Interviewer: The target is a bacterial PhnB-like domain-containing protein, with this sequence: MSLSTTTHLNFPGTAREALTYYQSVFGGDVQITTYGELGMPPEAPDAGKVVFARLESDNGFRVMAYDIPGRDEPFTGTAGRQNGMTTTDQPFFLSVRAESLDEATEYWDRLSDGATIVEPLAASAWSAGFGMLTDRFGVTWSIDVATS

The starting minibinder is: SSEALRYFRSMLEILRREMERLLREIKEAEDKGDEKMKKYYEKQLQKAALKFQGYAIDYFIAQQ

Predicted starting complex, target first:
Amino acid sequence: MSLSTTTHLNFPGTAREALTYYQSVFGGDVQITTYGELGMPPEAPDAGKVVFARLESDNGFRVMAYDIPGRDEPFTGTAGRQNGMTTTDQPFFLSVRAESLDEATEYWDRLSDGATIVEPLAASAWSAGFGMLTDRFGVTWSIDVATS
Amino acid sequence: SSEALRYFRSMLEILRREMERLLREIKEAEDKGDEKMKKYYEKQLQKAALKFQGYAIDYFIAQQ
């Protein structure tokens, strides 16, 4: 295999919390390095923030992240649905496809804590389950059930 | 490569020393009540932190 891709998420100081949260949902190993660990003076405001983080699981779930120095303002993430169509000014969502409704429901229940529900997880004309939410860190997810 | 890692580590050290200087200047400005200079040095510190981030990411990529 000569090519792989991994989504990189930007956070305002919450990257450790976010990736620990995603680990609780999807499993995997989290690796985190702070600016201070690479030599930033401990008195600097950003020293405790994350310069590089990676979450990688055997099931193929992978994300990377860092905290933006000097940013403390949360990302709000805005998305909606109307007449079966997603409305947003963001050029991306993260999409998770589960092999069963039971699996999708497990991910959904854990991701929905503190989230804004964009479309509740439910059966549709084209899927045994589809849902969409913006999580408490401002990241928007869709979760659906694979068709067999 | 070893050469890339050494280069990025040296740039992080240069920025560490610059940030330490800026932190001292911020403290001195604060002690004098010089709010204009304090804010000036805080902005310079933020710029240095962004440069630090860039070299830190390069360092991690080069380790892979």

Designer: Every structure and outcome here is a computational prediction, not an assay measurement.

Interviewer: The first trial makes Q46L and L50F in the binder's second helix. Gln46 grazes the target's Gly70, and Leu50 rests on its Pro69. What happens?

Designer: The design is predicted to bind better and becomes the running best, carrying both substitutions forward. Leu46 meets the target's Pro69, while Phe50 covers both Ile68 and Pro69. More nonpolar surface probably suits this hydrophobic stretch of loop, though neither substitution can take sole credit.

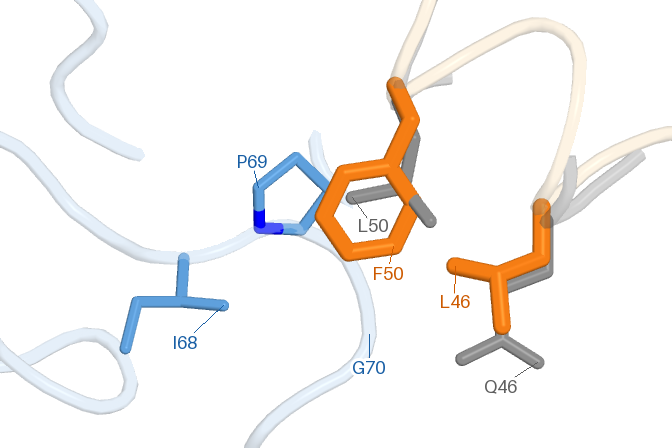
Q46L and L50F are shown by target Ile68, Pro69 and Gly70, with old side chains gray, new ones orange and target residues blue. Dashes in these pictures mark polar contacts in a single prediction; the text follows the consensus of the predictions, so the two can differ.

Interviewer: Next come L12Q, in the first helix, and F50Y. Leu12 brushes the target's Leu38, and Phe50 lies on its Ile68 and Pro69.

Designer: The modelled interaction gets much weaker. Gln12 still brushes Leu38, and Tyr50 keeps both contacts while hydrogen bonding to the Pro69 backbone. The contacts don't explain the drop, although polar groups can be costly to withdraw from water.

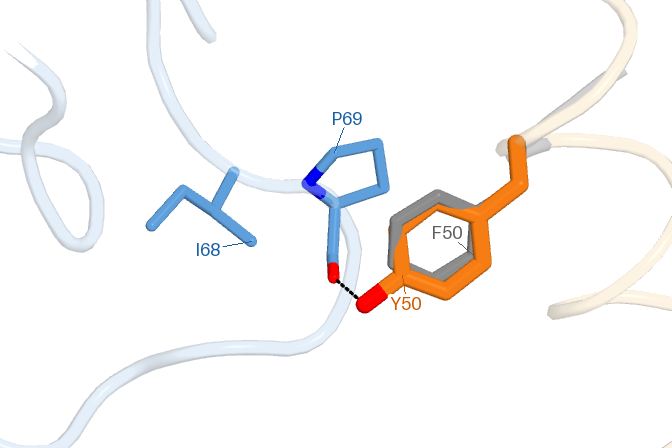
F50Y is shown beside target Ile68 and Pro69.

Interviewer: What about M19Y with Q53M? Met19, in the first helix, touches target Met40 and Pro41. Gln53, in the second, sits against target Tyr35, Tyr66 and Pro69 and hydrogen bonds to Tyr35.

Designer: They are predicted to impair binding greatly. Tyr19 adds target Ala44, and Met53 keeps its neighbours but loses the hydrogen bond. The binder's Ile57 also leaves Tyr66. Those losses, or crowding by the new ring, may be responsible.

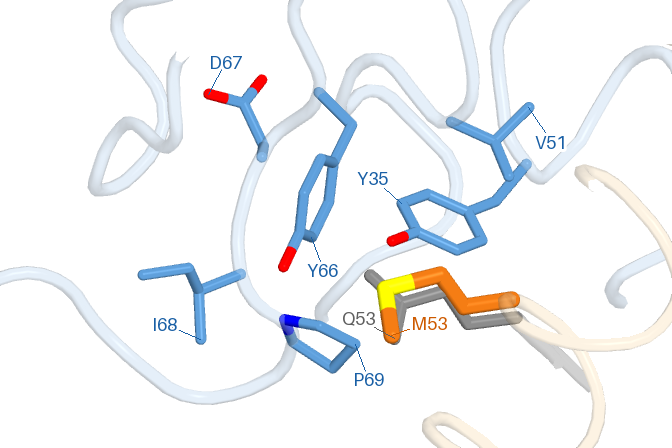
Q53M appears among target Tyr35, Tyr66 and Pro69.

Interviewer: Now F50L and F52S, both in the second helix. Phe50 covers target Ile68 and Pro69, while the binder's Phe52 nestles against target Tyr35, Leu38, Gly39 and Met40.

Designer: This design is predicted to bind far worse. It cannot be placed reliably on the target, so there are no new contacts to read. Removing both rings probably takes away too much hydrophobic anchoring.

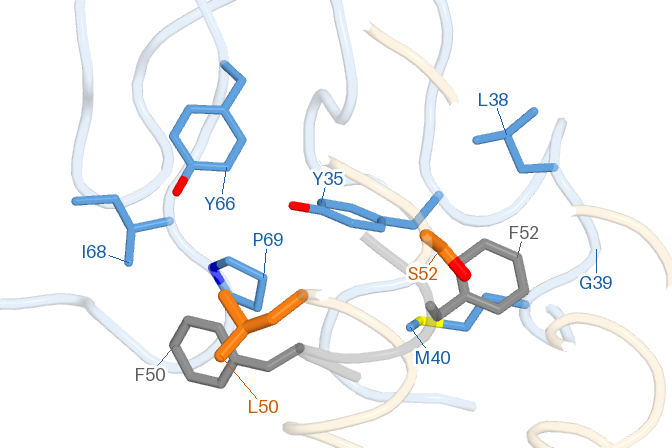
F52S and F50L are shown with target Tyr35, Leu38, Met40, Ile68 and Pro69.

Interviewer: How do A4E and M19Q fare? Ala4, early in the first helix, makes no lasting contact, and Met19 leans on target Met40 and Pro41.

Designer: Predicted binding is about the same, so the running best stays. Glu4 finds no steady partner, and Gln19 retains both contacts. Glutamine, similar in length to methionine, seems able to cover the same surface here.

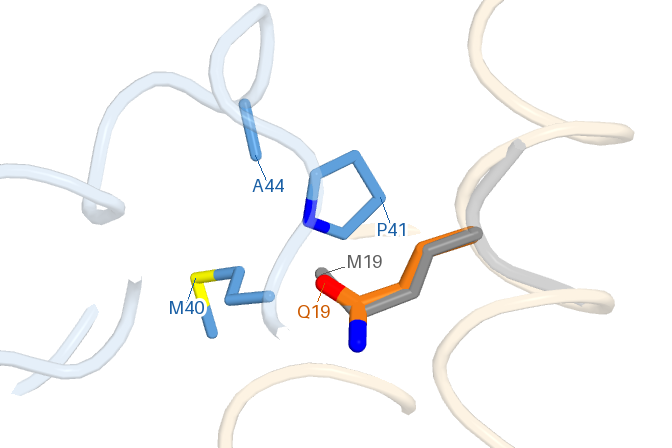
M19Q is shown near target Met40, Pro41 and Ala44.

Interviewer: Then L12A and Q64V. Leu12 skims the target's Leu38, and Gln64, at the binder's tail, just reaches the target's Arg54.

Designer: The modelled interaction gets weaker. Ala12 still skims Leu38, and Val64 meets the target's Met64. The binder's Phe8 also reaches Leu38, and its Gln53 hydrogen bonds to the backbone of target Asp67. These gains leave the decline unexplained.

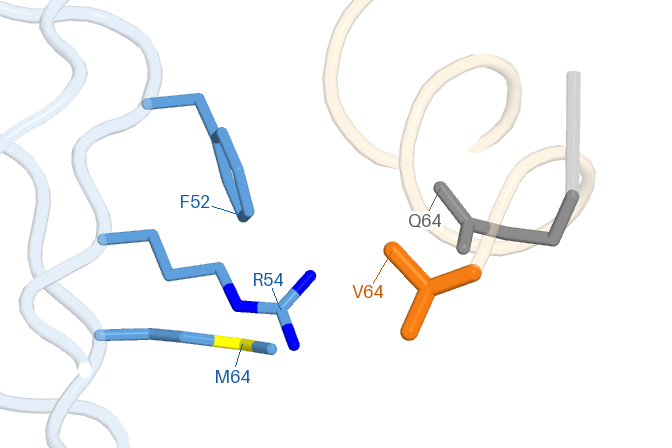
Q64V appears beside target Phe52, Arg54 and Met64.

Interviewer: L12H and E20D both fall in the first helix, where Leu12 lightly touches target Leu38 and Glu20 rests on target Pro41. What follows?

Designer: The pair is predicted to impair binding. His12 settles against Leu38, but Asp20 lies near the target's Glu43, where like charges may repel. Despite some gains elsewhere, the binder's Gln53 loses its hydrogen bond to target Tyr35 and its contact with Pro69, and binder Ile57 leaves target Tyr66.

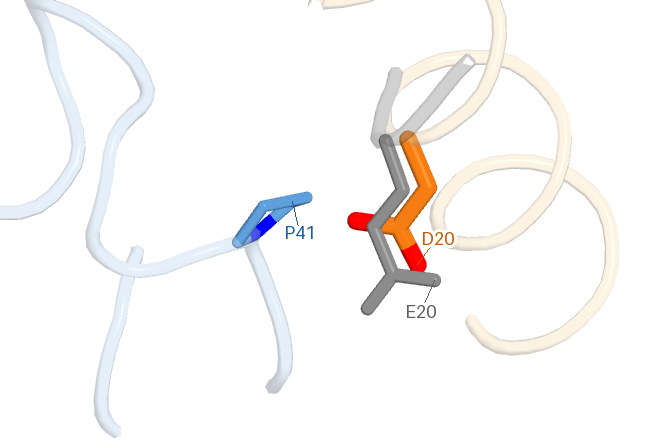
E20D is shown next to target Pro41.

Interviewer: Take F52T and F60L. The binder's Phe52 contacts target Tyr35, Leu38, Gly39 and Met40. Phe60, further along the second helix, contacts the target's Thr33, Leu38 and Phe52.

Designer: That design is predicted to bind worse. Leu60 keeps its partners, and the binder's Ala56 and Tyr59 pick up Leu38, but Thr52 holds only Met40. A small polar side chain probably leaves that site underfilled, though Leu60 may contribute too.

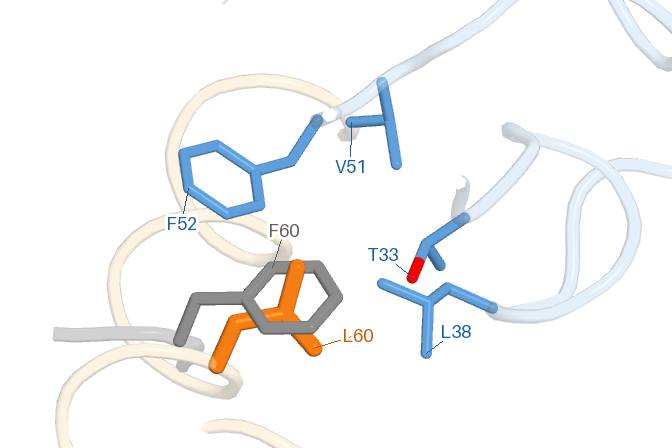
F60L is shown with target Thr33, Leu38, Val51 and Phe52.

Interviewer: And L12V with F50L? Leu12 sits at the edge of target Leu38, and Phe50 spans target Ile68 and Pro69.

Designer: Here the modelled interaction gets weaker. Val12 only grazes target Leu38 and Gly39, and Leu50 keeps Pro69 but loses Ile68. That fits the idea that a ring spans this loop better, although valine is also a poorer helix former than leucine.

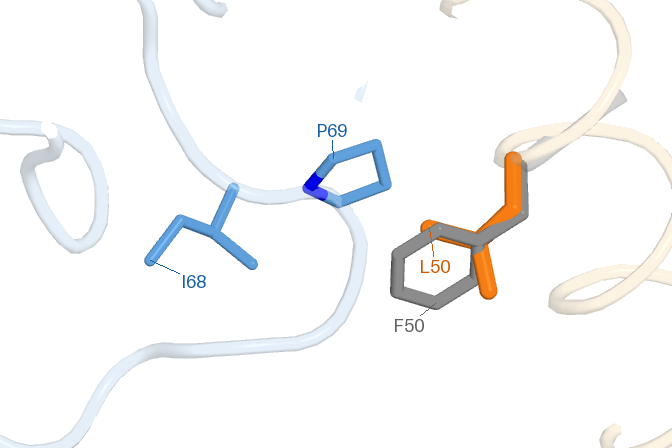
F50L appears against target Ile68 and Pro69.

Interviewer: Another trial combines L23R with F50L. Leu23, in the first helix, lies on target Pro41, Glu43 and Ala44, and Phe50 on target Ile68 and Pro69.

Designer: It is predicted to bind much worse. Arg23 keeps Pro41 and forms a salt bridge with Glu43, but the binder shifts and Leu50 has no stable contact. The binder's Arg16 and Glu20 leave Pro41, and its Met19 leaves target Met40. The charge pair and other new contacts apparently cannot replace that packing.

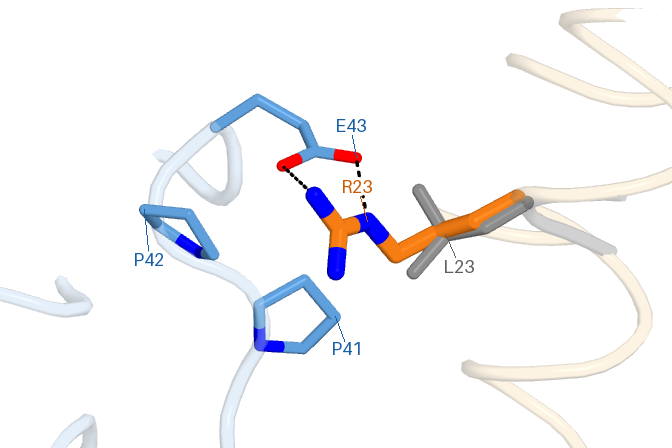
L23R is shown by target Pro41, Pro42 and Glu43, with the old binder overlaid on the new pose.

Interviewer: What do E20L and F52I do? Glu20 touches target Pro41, and the binder's Phe52 touches target Tyr35, Leu38, Gly39 and Met40.

Designer: They leave the modelled interaction essentially unchanged and are not kept. Leu20 stays on Pro41, and Ile52 retains all but Gly39. Elsewhere, the hydrogen bond to Tyr35 goes, while contacts with target Val51 appear. A sizeable hydrophobic side chain may be enough at binder position 52.

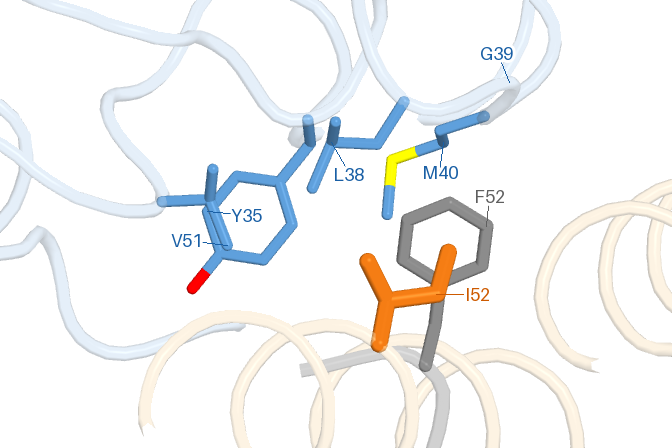
F52I is shown among target Tyr35, Leu38, Gly39 and Met40.

Interviewer: Consider R16Y and A49P. Arg16, in the first helix, lies along target Gly39 and Pro41. Ala49, in the second, faintly contacts target Met40, Asp46 and Pro69.

Designer: These are predicted to impair binding severely, and no dependable bound arrangement emerges. Proline lacks the backbone hydrogen that helical bonding needs and may distort the second helix, but its effect cannot be separated from that of Tyr16.

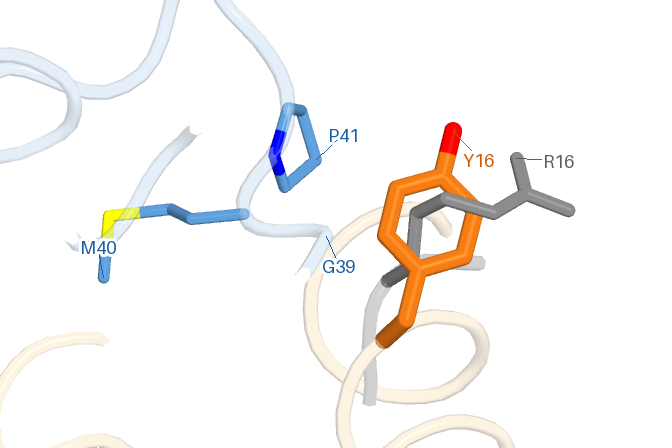
R16Y appears beside target Gly39, Met40 and Pro41.

Interviewer: How about A49Q and F50W? Ala49 just reaches target Met40, Asp46 and Pro69, and Phe50 covers target Ile68 and Pro69.

Designer: The design is predicted to bind worse. Gln49 presses on Met40 and Asp46, and Trp50 keeps Ile68 and Pro69. They hydrogen bond to the backbones of Asp46 and Pro69, respectively. However, binder Gln53 loses its bond to target Tyr35, and binder Ile57 leaves target Tyr66, suggesting that the extra bulk disturbs the helix's fit.

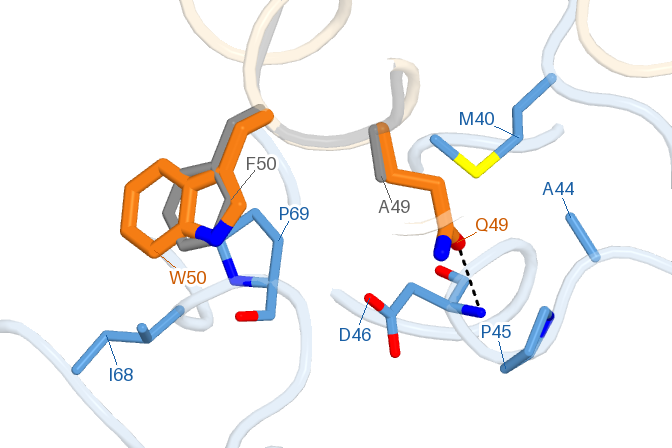
A49Q and F50W are shown with target Met40, Asp46, Ile68 and Pro69.

Interviewer: Next are M19Q and Q53K. Met19 contacts target Met40 and Pro41. Gln53 contacts target Tyr35, Tyr66 and Pro69, with the hydrogen bond to Tyr35.

Designer: The modelled interaction gets weaker. Both new side chains keep the same neighbours, but the hydrogen bond disappears, as does binder Ile57's contact with Tyr66. Since M19Q is tolerated alongside A4E, the losses around Lys53 are a plausible cause.

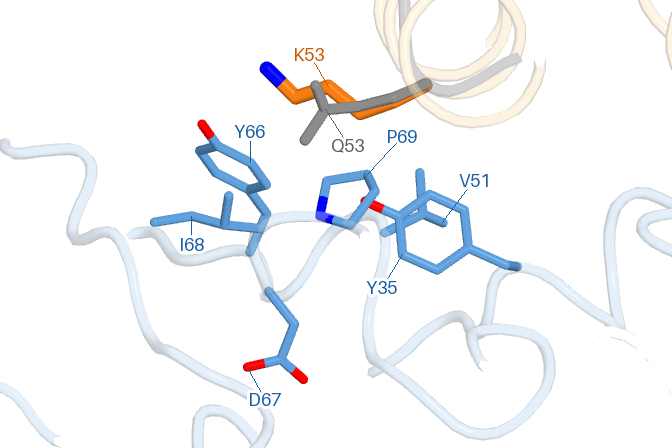
Q53K is shown near target Tyr35, Tyr66 and Pro69.

Interviewer: And Q53K with F60M? Gln53 has those same contacts, while Phe60 rests on the target's Thr33, Leu38 and Phe52.

Designer: This pair is predicted to improve binding, and both substitutions join the running best. Lys53 and Met60 keep their predecessors' packing partners, without the Tyr35 hydrogen bond, so that bond appears dispensable. The binder's Ile57 stays on target Tyr66, while its Tyr59 and Gln64 gain target Leu38 and Phe52, respectively. Flexible methionine may let the helix end settle closer, but its effect is not isolated.

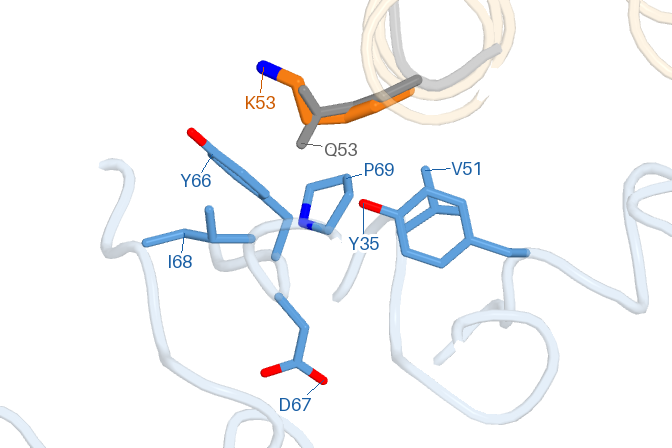
Q53K appears with target Tyr35, Val51, Tyr66 and Pro69.

Interviewer: On that design, what about M19Q and I61L? Met19 touches target Met40 and Pro41, and Ile61, late in the second helix, brushes the target's Phe52.

Designer: Predicted binding hardly changes, and neither is kept. Gln19 preserves both contacts, while Leu61 lies against the target's Phe52 and Met64. That added packing brings no evident net benefit.

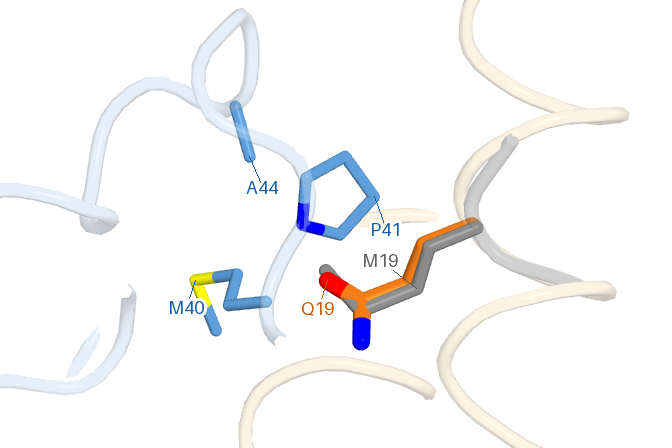
M19Q appears beside target Met40, Pro41 and Ala44.

Interviewer: Now M19Q comes with E20Y. Met19 and Glu20 both rest on target Pro41, and Met19 also touches target Met40.

Designer: The modelled interaction gets far weaker. Both new residues contact Pro41, but Gln19 loses Met40. The binder's Arg16, Leu23 and Leu46 also leave target Pro41, Ala44 and Pro69, respectively, as contacts form with target Pro45. Changing these neighbours together may unsettle the fit against this loop.

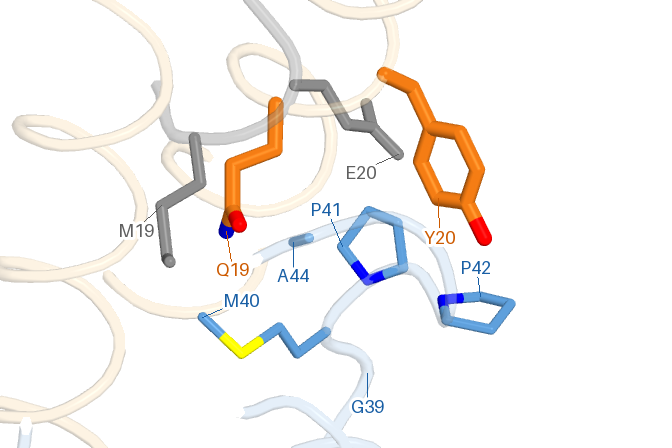
M19Q and E20Y are shown along target Met40, Pro41 and Ala44.

Interviewer: What of E20Y with I61L, where Glu20 rests on target Pro41 and Ile61 grazes target Phe52?

Designer: It is predicted to bind about equally well, so the running best stands. Tyr20 keeps Pro41, and Leu61 meets target Phe52 and Met64. Tyr20 and Gln19 are thus each tolerated alongside Leu61, suggesting that their combination is the difficulty, although Leu61 could be masking individual costs.

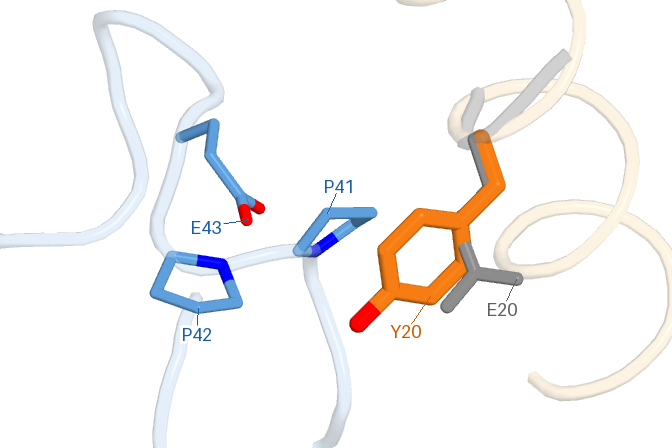
E20Y is shown by target Pro41, Pro42 and Glu43.

Interviewer: Which design is best overall?

Designer: The one carrying Q46L, L50F, Q53K and F60M, which is predicted to bind far better than the start, with a confidently modelled interface. Its sequence is: SSEALRYFRSMLEILRREMERLLREIKEAEDKGDEKMKKYYEKQLLKAAFKFKGYAIDYMIAQQ

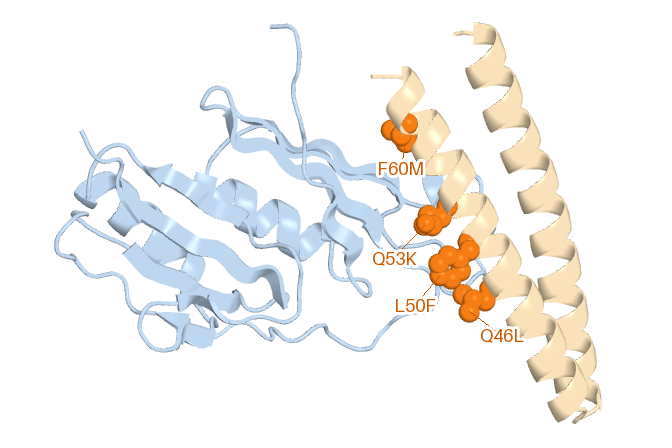
The final complex shows the target in pale blue and the binder in pale orange, with Q46L, L50F, Q53K and F60M as orange spheres.

Interviewer: So what does this target want from a binder?

Designer: The predictions favor broad, mostly hydrophobic packing from both helices. On the binder's second helix, that means Leu46 on target Pro69, Phe50 across target Ile68 and Pro69, and a large nonpolar residue at position 52 against target Tyr35, Leu38 and Met40. The long side chains of Lys53 and Met60 are favored as a pair, with Ile57 staying on target Tyr66 and the tail's Gln64 hydrogen bonding to target Arg54. On the first helix, Arg16, Met19, Glu20 and Leu23 surround the target's Pro41.

Because the substitutions come in pairs, what to avoid is less certain. The predictions disfavor designs with a small polar residue at binder position 52, proline or extra bulk at 49, aspartate near target Glu43, replacements for Leu12 or Phe50, or Gln19 together with Tyr20. They give little reason to add a hydrogen bond or salt bridge at the expense of existing packing.